# Designing a minibinder for a bacterial Apea-like HEPN domain-containing protein

Target sequence: MSEQSGFEHLKSRQRAERNDYSSDFGLRIHRAISWLRPAEAALEGGDLDNAFVCYWIAFNAAYAGDLETDETPSSRDEFRRYFASLLKADSKQRIYDAIWKKFSGPVRMLLDNRFTFAPFWTAQRGGDPEAWKPAFQRAGDVVRTALSKQDTQRVLEIVFDRLYVLRNQVMHGGATWNGQVNRDQLRDAVAIQATMVPLFIQLMMDEPADDWGIPFYPVMSD

Starting binder: MEDEFSFFYFSFRYQIIYQDMLNMLDDLEEDIEEDDEFDSEEGKELLEKARELKERLEEGLENGEDANQFIQEFREILKIFYNM

A model of the two together, with the target as the first chain:
């Protein structure tokens, strides 16, 4: 069993602490944790597509913002503030260790992949399939700068932008050829999710009174 | 093309909403059954409500019904759970 935050660890903690949570925060955490169980089961069974979807839903529940828009997550101030709050709560620098030590290779591969770059797909739809290349070169400069400075928040933002593009491919049958996302790319994405999403939930539980933003629930919006 | 894409995206979105409620109800049933805090008449009523809603959600998903019709009842179950 992993020493990091998994479903069993977070569920046990949630049961012990939930009477200290506000109603809205408690629902948010409960929903996010509930999706870790099927995510872990899918991952153990080798079902990368379902694991990715389950971990993405868990992340969406924890973030509780509207991720169904046409905009990438990082174009929104709420998204940037959420990651800033996570990094502030992360006194042991566990996000840093994940990005720069555990997943440095997979992160770099994800960021250098045109299929996780939203303008690539826009260009394929717009009749000029090469229109994405100047933007990709500029995005590559941003990525290289963030990597060279070890700008953890910026790298995290870019990683989740690329995961958002990948989620669209997985959920819509893929805009990738023949409707399937590359298996190595998906494996790396799921490995990142499996570490980061439980960690985000744990960090929120460490600071339940912090301002995590106003939740948006398609099922629970009020 | 856009009409077909919109229909596919709309149908998939309802499936996600159904699966989110079903998954949450499964988890909530386990919490109620395993936690002495819910060993009461109120806890038994909550468990029954969760099971009844889950059955209707499964039928609604299978029949392609509008998931939004269940949202208010789902929210009420969660409110009761977090106020116990």

Every structure and binding outcome here is a computed prediction, with no measured affinity behind it.

## Aromatic residues near the binder's ends

Is p.Phe8Tyr predicted to strengthen or weaken the complex with the target?

Result: It does neither, so the starting binder remains the template, the best design so far. The binder's Phe8 rests against target His172, and tyrosine does the same. Its extra hydroxyl finds no steady partner, which may explain the tie.

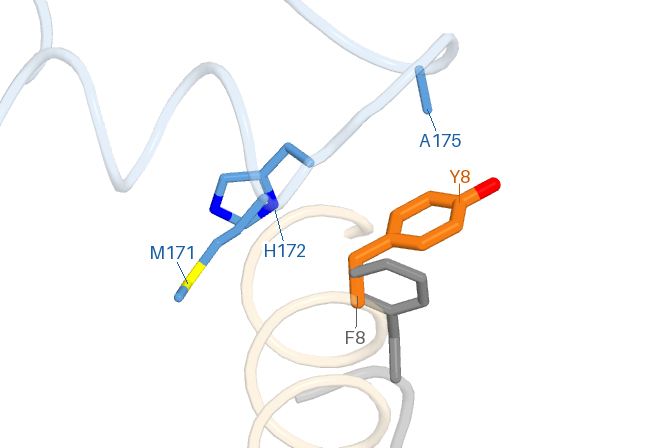
Close-up of p.Phe8Tyr near target Met171, His172 and Ala175, with the old side chain gray, the new one orange and target residues blue. These views use one predicted model apiece and draw its polar contacts as dashes; only those that persist from model to model count as bonds in the text.

What happens to predicted binding when the binder carries p.Tyr82Trp?

Result: It probably stays level, and the template is unchanged. Tyr82, in helix 3, hydrogen-bonds to target Gln14, His30 and the Gly26 backbone. Tryptophan gives up these bonds and a contact with target Arg18, lying instead across Ser23, Gly26, Leu27 and His30. Binder Ile17 also leaves target Val219. The new packing seems only to offset the losses.

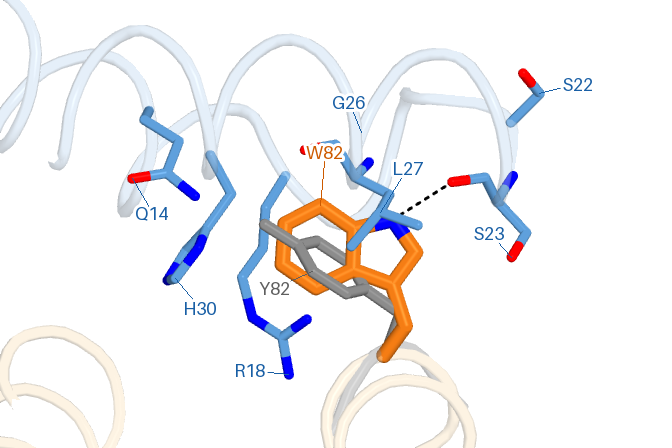
Close-up of p.Tyr82Trp with target Gln14, Arg18, Ser23, Gly26, Leu27 and His30.

## The middle of helix 1 and helix 3

Would a candidate with p.Asp27Met and p.Lys79Arg be expected to outcompete the template for the target?

Result: Yes, plausibly by a wide margin, and it becomes the new template. The binder's Asp27 forms a salt bridge with target Lys11 and touches His30. Methionine sacrifices the bridge but reaches Phe7, Gln14, Ile33 and Ser34 as well, while binder Asn23 and Met24 gain contacts. A long, flexible, nonpolar chain appears to fill this pocket better than a short acid. Position 79 has no steady target contact before or after, so Met27 is the likelier cause, though it is not tested alone.

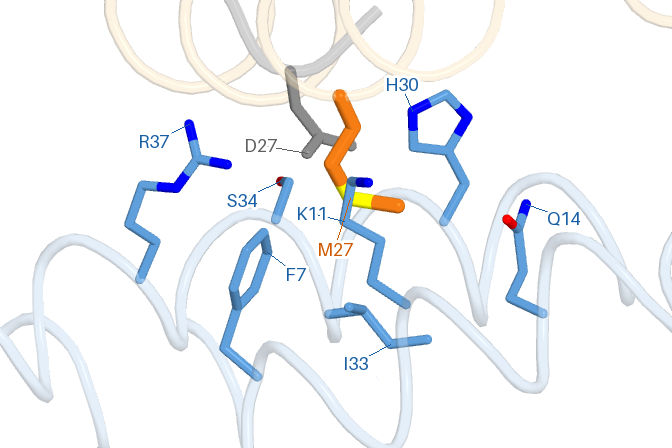
Close-up of p.Asp27Met with target Phe7, Lys11, Gln14, His30, Ile33 and Ser34.

Do p.Phe74Asn and p.Arg75Glu together strengthen or weaken the modelled complex?

Result: They weaken it greatly and are dropped. In the template, Arg75 leans on target Met220, while Phe74 has no steady target contact. The candidate cannot be placed reliably on the target, so its contacts offer no explanation. Losing a large hydrophobic ring could disturb the binder's own helix packing, but the charge reversal is mixed in with that effect.

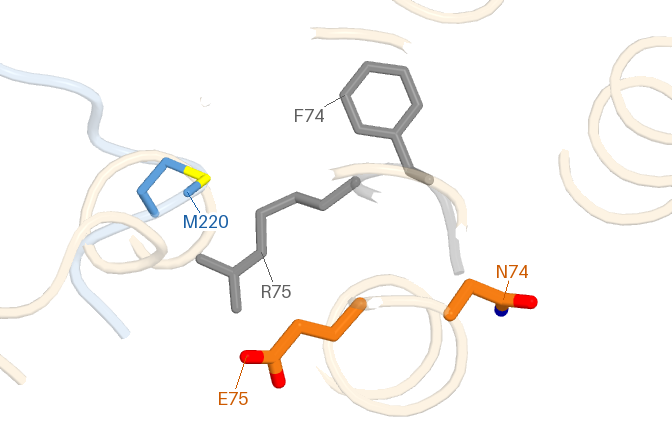
Close-up of p.Arg75Glu and p.Phe74Asn near target Met220, with the candidate laid onto the template's pose.

## Along helix 1 and at the tip of helix 3

What happens to predicted binding with p.Phe8Val and p.Glu34Tyr?

Result: It probably deteriorates, so the template stays. The binder's Glu34 forms salt bridges with target Lys11 and Arg15, whereas uncharged tyrosine merely rests on Arg15. Meanwhile, the small Val8 only grazes target Met171, which Phe8 packs against in this template. Either loss could be responsible.

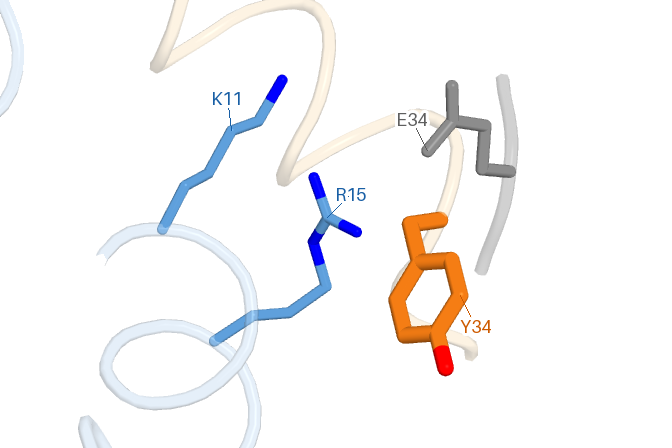
Close-up of p.Glu34Tyr with target Lys11 and Arg15.

Would p.Tyr82Trp, now made alongside Met27 and Arg79, be expected to outcompete the template?

Result: No, plausibly it would lose, and Tyr82 stays. Tryptophan keeps the packing against target Arg18 and His30 and adds Gly26, but lacks tyrosine's hydrogen bonds to Gln14 and His30. Binder Phe81 trades its packing on target Arg18 for a backbone hydrogen bond, and binder Glu30 stops packing against target Lys11. Here the larger ring apparently gains too little to pay for what it disrupts.

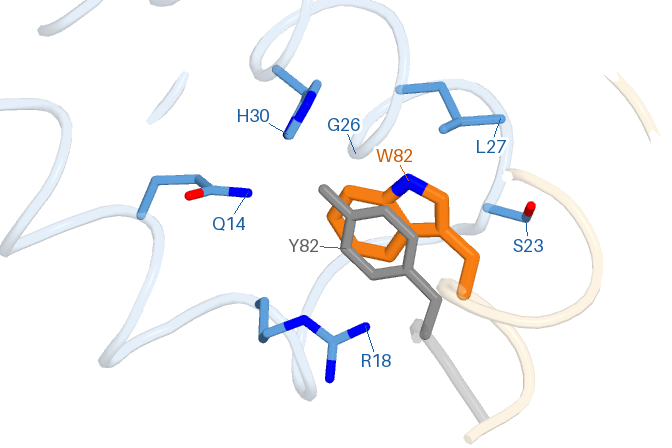
Close-up of p.Tyr82Trp with target Gln14, Arg18, Gly26 and His30.

Is p.Glu34Lys predicted to strengthen or weaken the complex?

Result: It weakens it sharply and is discarded. The salt bridges to target Lys11 and Arg15 vanish, and the lysine hardly reaches Arg15. Putting a positive charge beside these basic residues probably replaces attraction with repulsion. As a lone mutation, this is direct evidence that the predictions favor an acid at position 34.

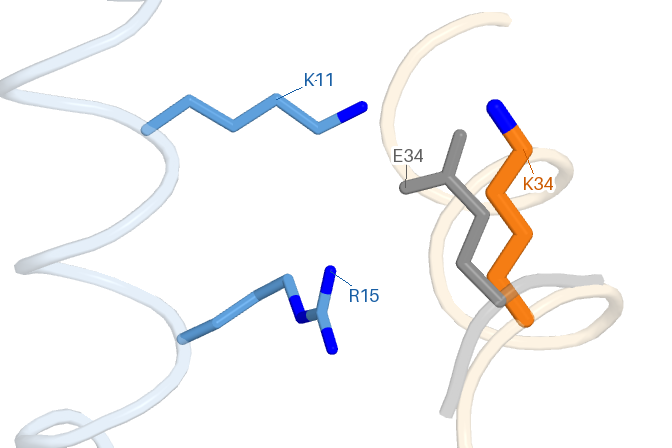
Close-up of p.Glu34Lys with target Lys11 and Arg15.

What happens to predicted binding when the binder carries p.Ile16Lys and p.Glu34Ser?

Result: It probably deteriorates severely, and neither mutation is kept. No dependable arrangement of the complex emerges. In the template, Ile16 sits against target Ile57, a nonpolar spot likely to be a poor home for lysine's charge. Serine at position 34 also lacks the length and charge to pair with target Lys11 and Arg15. Their shares of the loss cannot be separated.

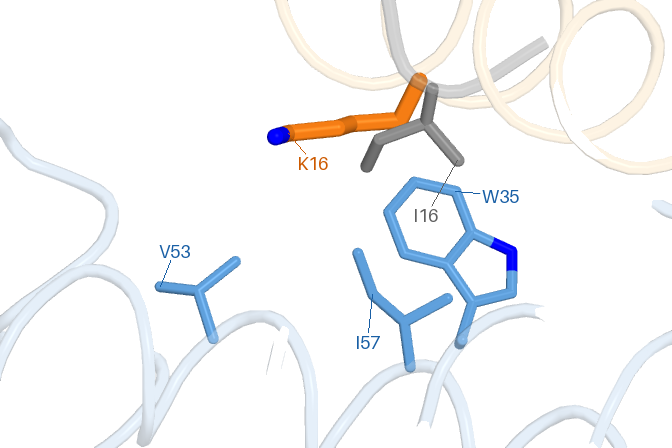
Close-up of p.Ile16Lys with target Trp35, Val53 and Ile57.

Would the p.Glu30Leu candidate be expected to outcompete the template?

Result: No, it would plausibly be beaten, and it is set aside. The binder's Glu30 forms salt bridges with target Lys11 and Arg37. Leucine cannot, and only brushes target Phe7 and Arg37. Far along the helix, binder Tyr9 gains hydrogen bonds to target Arg167 and Asn168, but these apparently do not make up for the lost charge pairing.

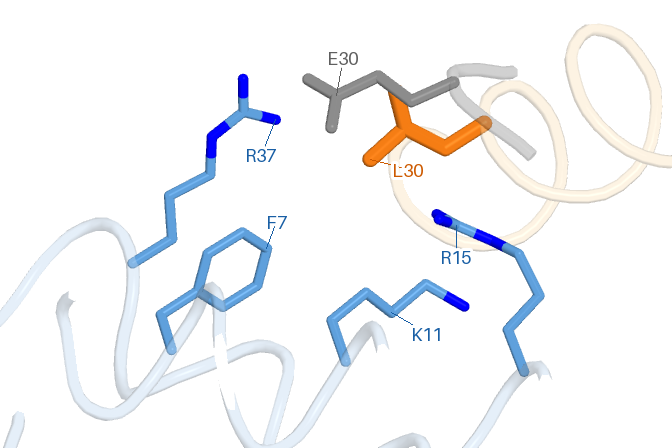
Close-up of p.Glu30Leu with target Phe7, Lys11, Arg15 and Arg37.

## The target's tail and the surface around its Arg31

Do p.Ile71Asn and p.Arg75Phe strengthen or weaken the modelled complex?

Result: They weaken it, so the template stands. Asn71 preserves isoleucine's contact with target Val219 and adds a hydrogen bond to its backbone. Phe75 lies against target Met220, as arginine does, and binder Phe74 gains a contact with target Tyr217. These contacts do not explain the decline.

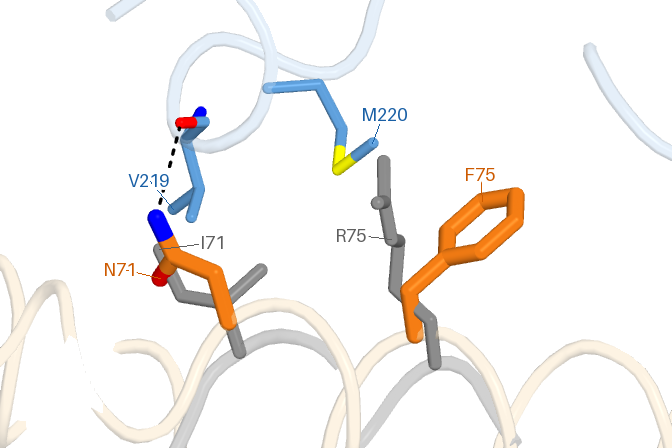
Close-up of p.Arg75Phe and p.Ile71Asn with target Val219 and Met220.

What happens to predicted binding with p.Asp20Asn and p.Asp26His?

Result: It probably falls steeply, and both are rejected. The candidate has no trustworthy placement on the target. In the template, Asp20 forms a salt bridge with target Arg31 and a hydrogen bond with Trp35, while the binder's Asp26 only skims target Arg37. Asparagine keeps aspartate's shape without its charge, making the Arg31 bridge the main suspect, although His26 may contribute.

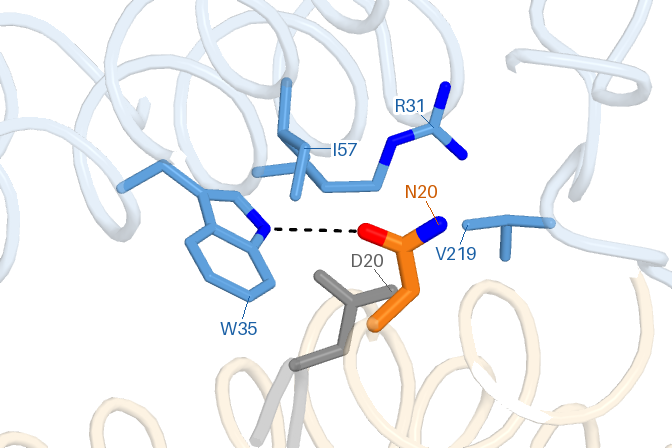
Close-up of p.Asp20Asn with target Arg31, Trp35, Ile57 and Val219.

Would a candidate with p.Arg75Glu and p.Leu78Met be expected to outcompete the template?

Result: Yes, plausibly it would, and it takes over as the template. Leu78 scarcely reaches target Leu27 and His30, but the longer methionine settles against them, and binder Tyr82 gains packing on target Gly26 and Leu27. Glu75 loosens the contact with target Met220, and binder Asp31 loses its salt bridge to target Arg15. Closer packing around Met78 is the likelier benefit, though the mutations arrive together. Since Glu75 is tolerated here, Asn74 looks more suspect in the earlier pairing.

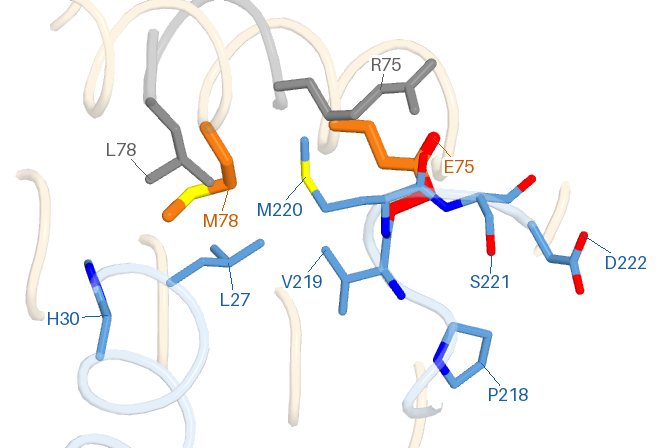
Close-up of p.Arg75Glu and p.Leu78Met with target Leu27, His30, Met220 and Asp222.

Are p.Glu75Arg and p.Asn83Arg predicted to strengthen or weaken the complex?

Result: They do neither, and the template is retained. The restored Arg75 packs against target Met220 and hydrogen-bonds to the backbone of Val219 and Met220. Asn83 has a hydrogen bond to target Ser23, which Arg83 makes through its backbone instead. Added contacts with the target's tail thus bring no net gain, perhaps because that end of the chain is flexible.

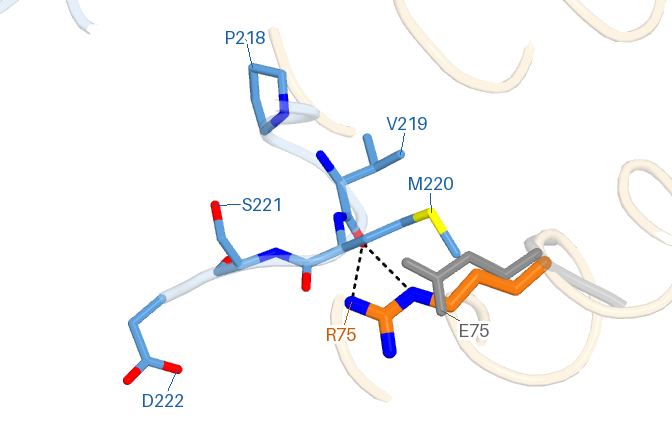
Close-up of p.Glu75Arg with target Val219, Met220 and Asp222.

## The surfaces near the target's Arg15, Arg18 and His172

What happens to predicted binding when p.Tyr82Trp is made on the template containing Glu75 and Met78?

Result: It probably improves, and this candidate becomes the template. Tyrosine's hydrogen bonds to target Gln14, Ser23 and Gly26 go, along with its Leu27 contact. Tryptophan, however, keeps a hydrogen bond to His30 and spreads over Gln14, Arg18, Tyr21, Ser23, Gly26 and His30. Binder Asp31 regains its bridge to target Arg15, while binder Asp31 and Asp35 lose theirs to Arg18.

The same mutation has now tied, lost and won in the predictions. Only here does the ring reach Tyr21 and hydrogen-bond to His30, possibly because nearby Met78 changes how it sits.

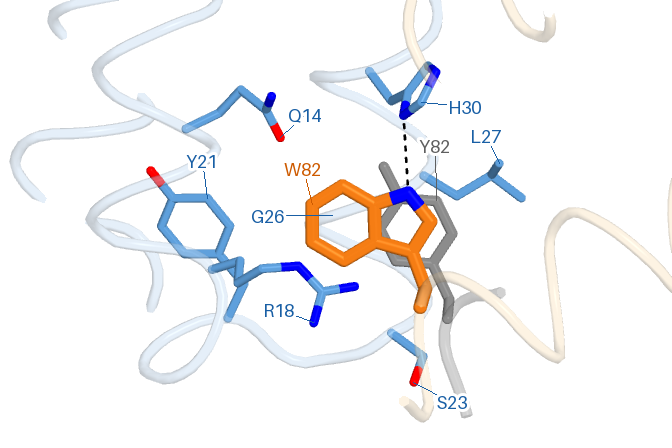
Close-up of p.Tyr82Trp with target Gln14, Arg18, Tyr21, Ser23, Gly26 and His30.

Would a candidate with p.Asp31His and p.Phe81Ala be expected to outcompete the template?

Result: No, plausibly it would lose badly, and it is not carried forward. Its position on the target is too uncertain to read. In the template, Asp31 pairs with target Arg15 and hydrogen-bonds to Gln14, while Phe81 lies against target His30. Histidine removes the negative charge and alanine removes the ring, and either could account for the drop.

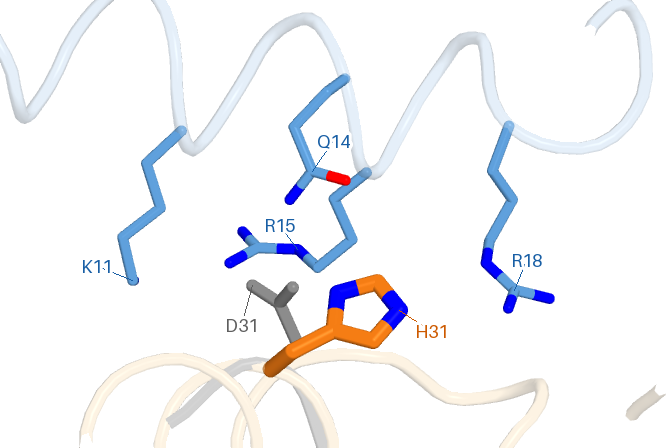
Close-up of p.Asp31His with target Lys11, Gln14, Arg15 and Arg18, with the candidate laid onto the template's pose.

Does p.Tyr9Ser strengthen or weaken the modelled complex?

Result: It does neither, so Tyr9 stays. The tyrosine rests on target His172, which the much smaller serine hardly reaches. Losing the ring at no apparent cost suggests that this peripheral contact contributes little.

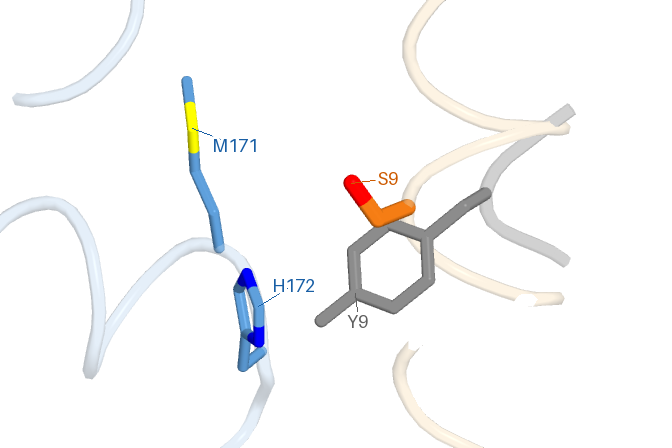
Close-up of p.Tyr9Ser with target Met171 and His172.

What happens to predicted binding when the binder carries p.Glu30Trp?

Result: It probably deteriorates markedly, and the template is kept. Tryptophan lies against target Lys11 and Arg15, with a backbone hydrogen bond to Arg15, but glutamate's salt bridges to Lys11 and Arg37 are gone. Binder Ile16, Met24 and Met27 also lose contacts. As with leucine, the missing charge is a likely cause, and the ring's bulk may additionally shift the helix.

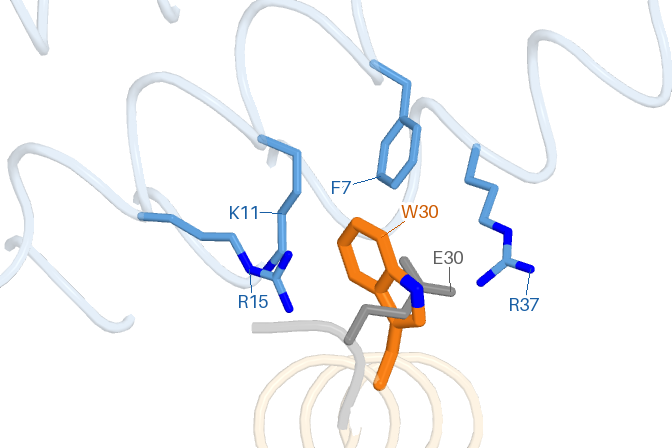
Close-up of p.Glu30Trp with target Phe7, Lys11, Arg15 and Arg37.

## The whole interface

The best design carries p.Asp27Met, p.Arg75Glu, p.Leu78Met, p.Lys79Arg and p.Tyr82Trp. It is predicted to bind far better than the starting binder, with a confidently modelled interface.

Final binder: MEDEFSFFYFSFRYQIIYQDMLNMLDMLEEDIEEDDEFDSEEGKELLEKARELKERLEEGLENGEDANQFIQEFEEIMRIFWNM

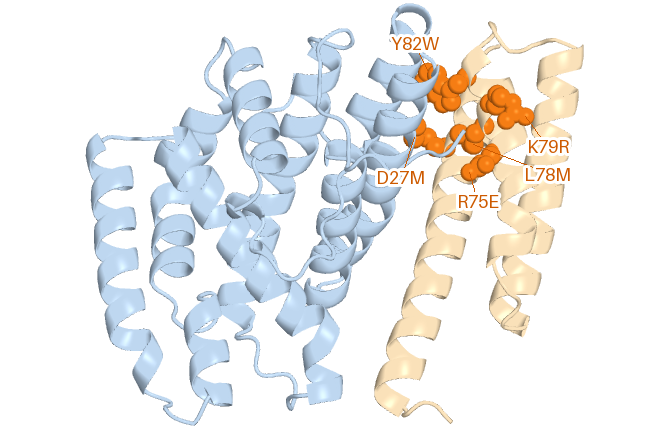
The final complex, with the target pale blue, the binder pale orange and side chains that differ from the start as orange spheres.

Against this target, the predictions favor acids on helix 1 facing the basic residues Lys11, Arg15, Arg31 and Arg37. The clearest cases are binder Glu30 and Glu34, where single mutations weaken predicted binding. Binder Asp20 and Asp31 fit the pattern, but are only changed in pairs.

They also favor nonpolar side chains that fill the space around target His30: methionine at binder positions 27 and 78, each introduced with a second mutation, and tryptophan at 82, which helps only in the background containing Glu75 and Met78. Binder Ile16, against target Trp35 and Ile57, and the rings of Phe74 and Phe81 seem worth keeping, again on paired evidence.

Binder positions 8 and 9 tolerate tyrosine and serine respectively, and extra contacts with the target's tail bring no predicted gain. The changes to avoid are a positive charge at binder position 34, hydrophobic replacements for Glu30, and the loss of acids that pair with the target's basic side chains, unless, as at position 27, a well-fitting pocket contact takes their place.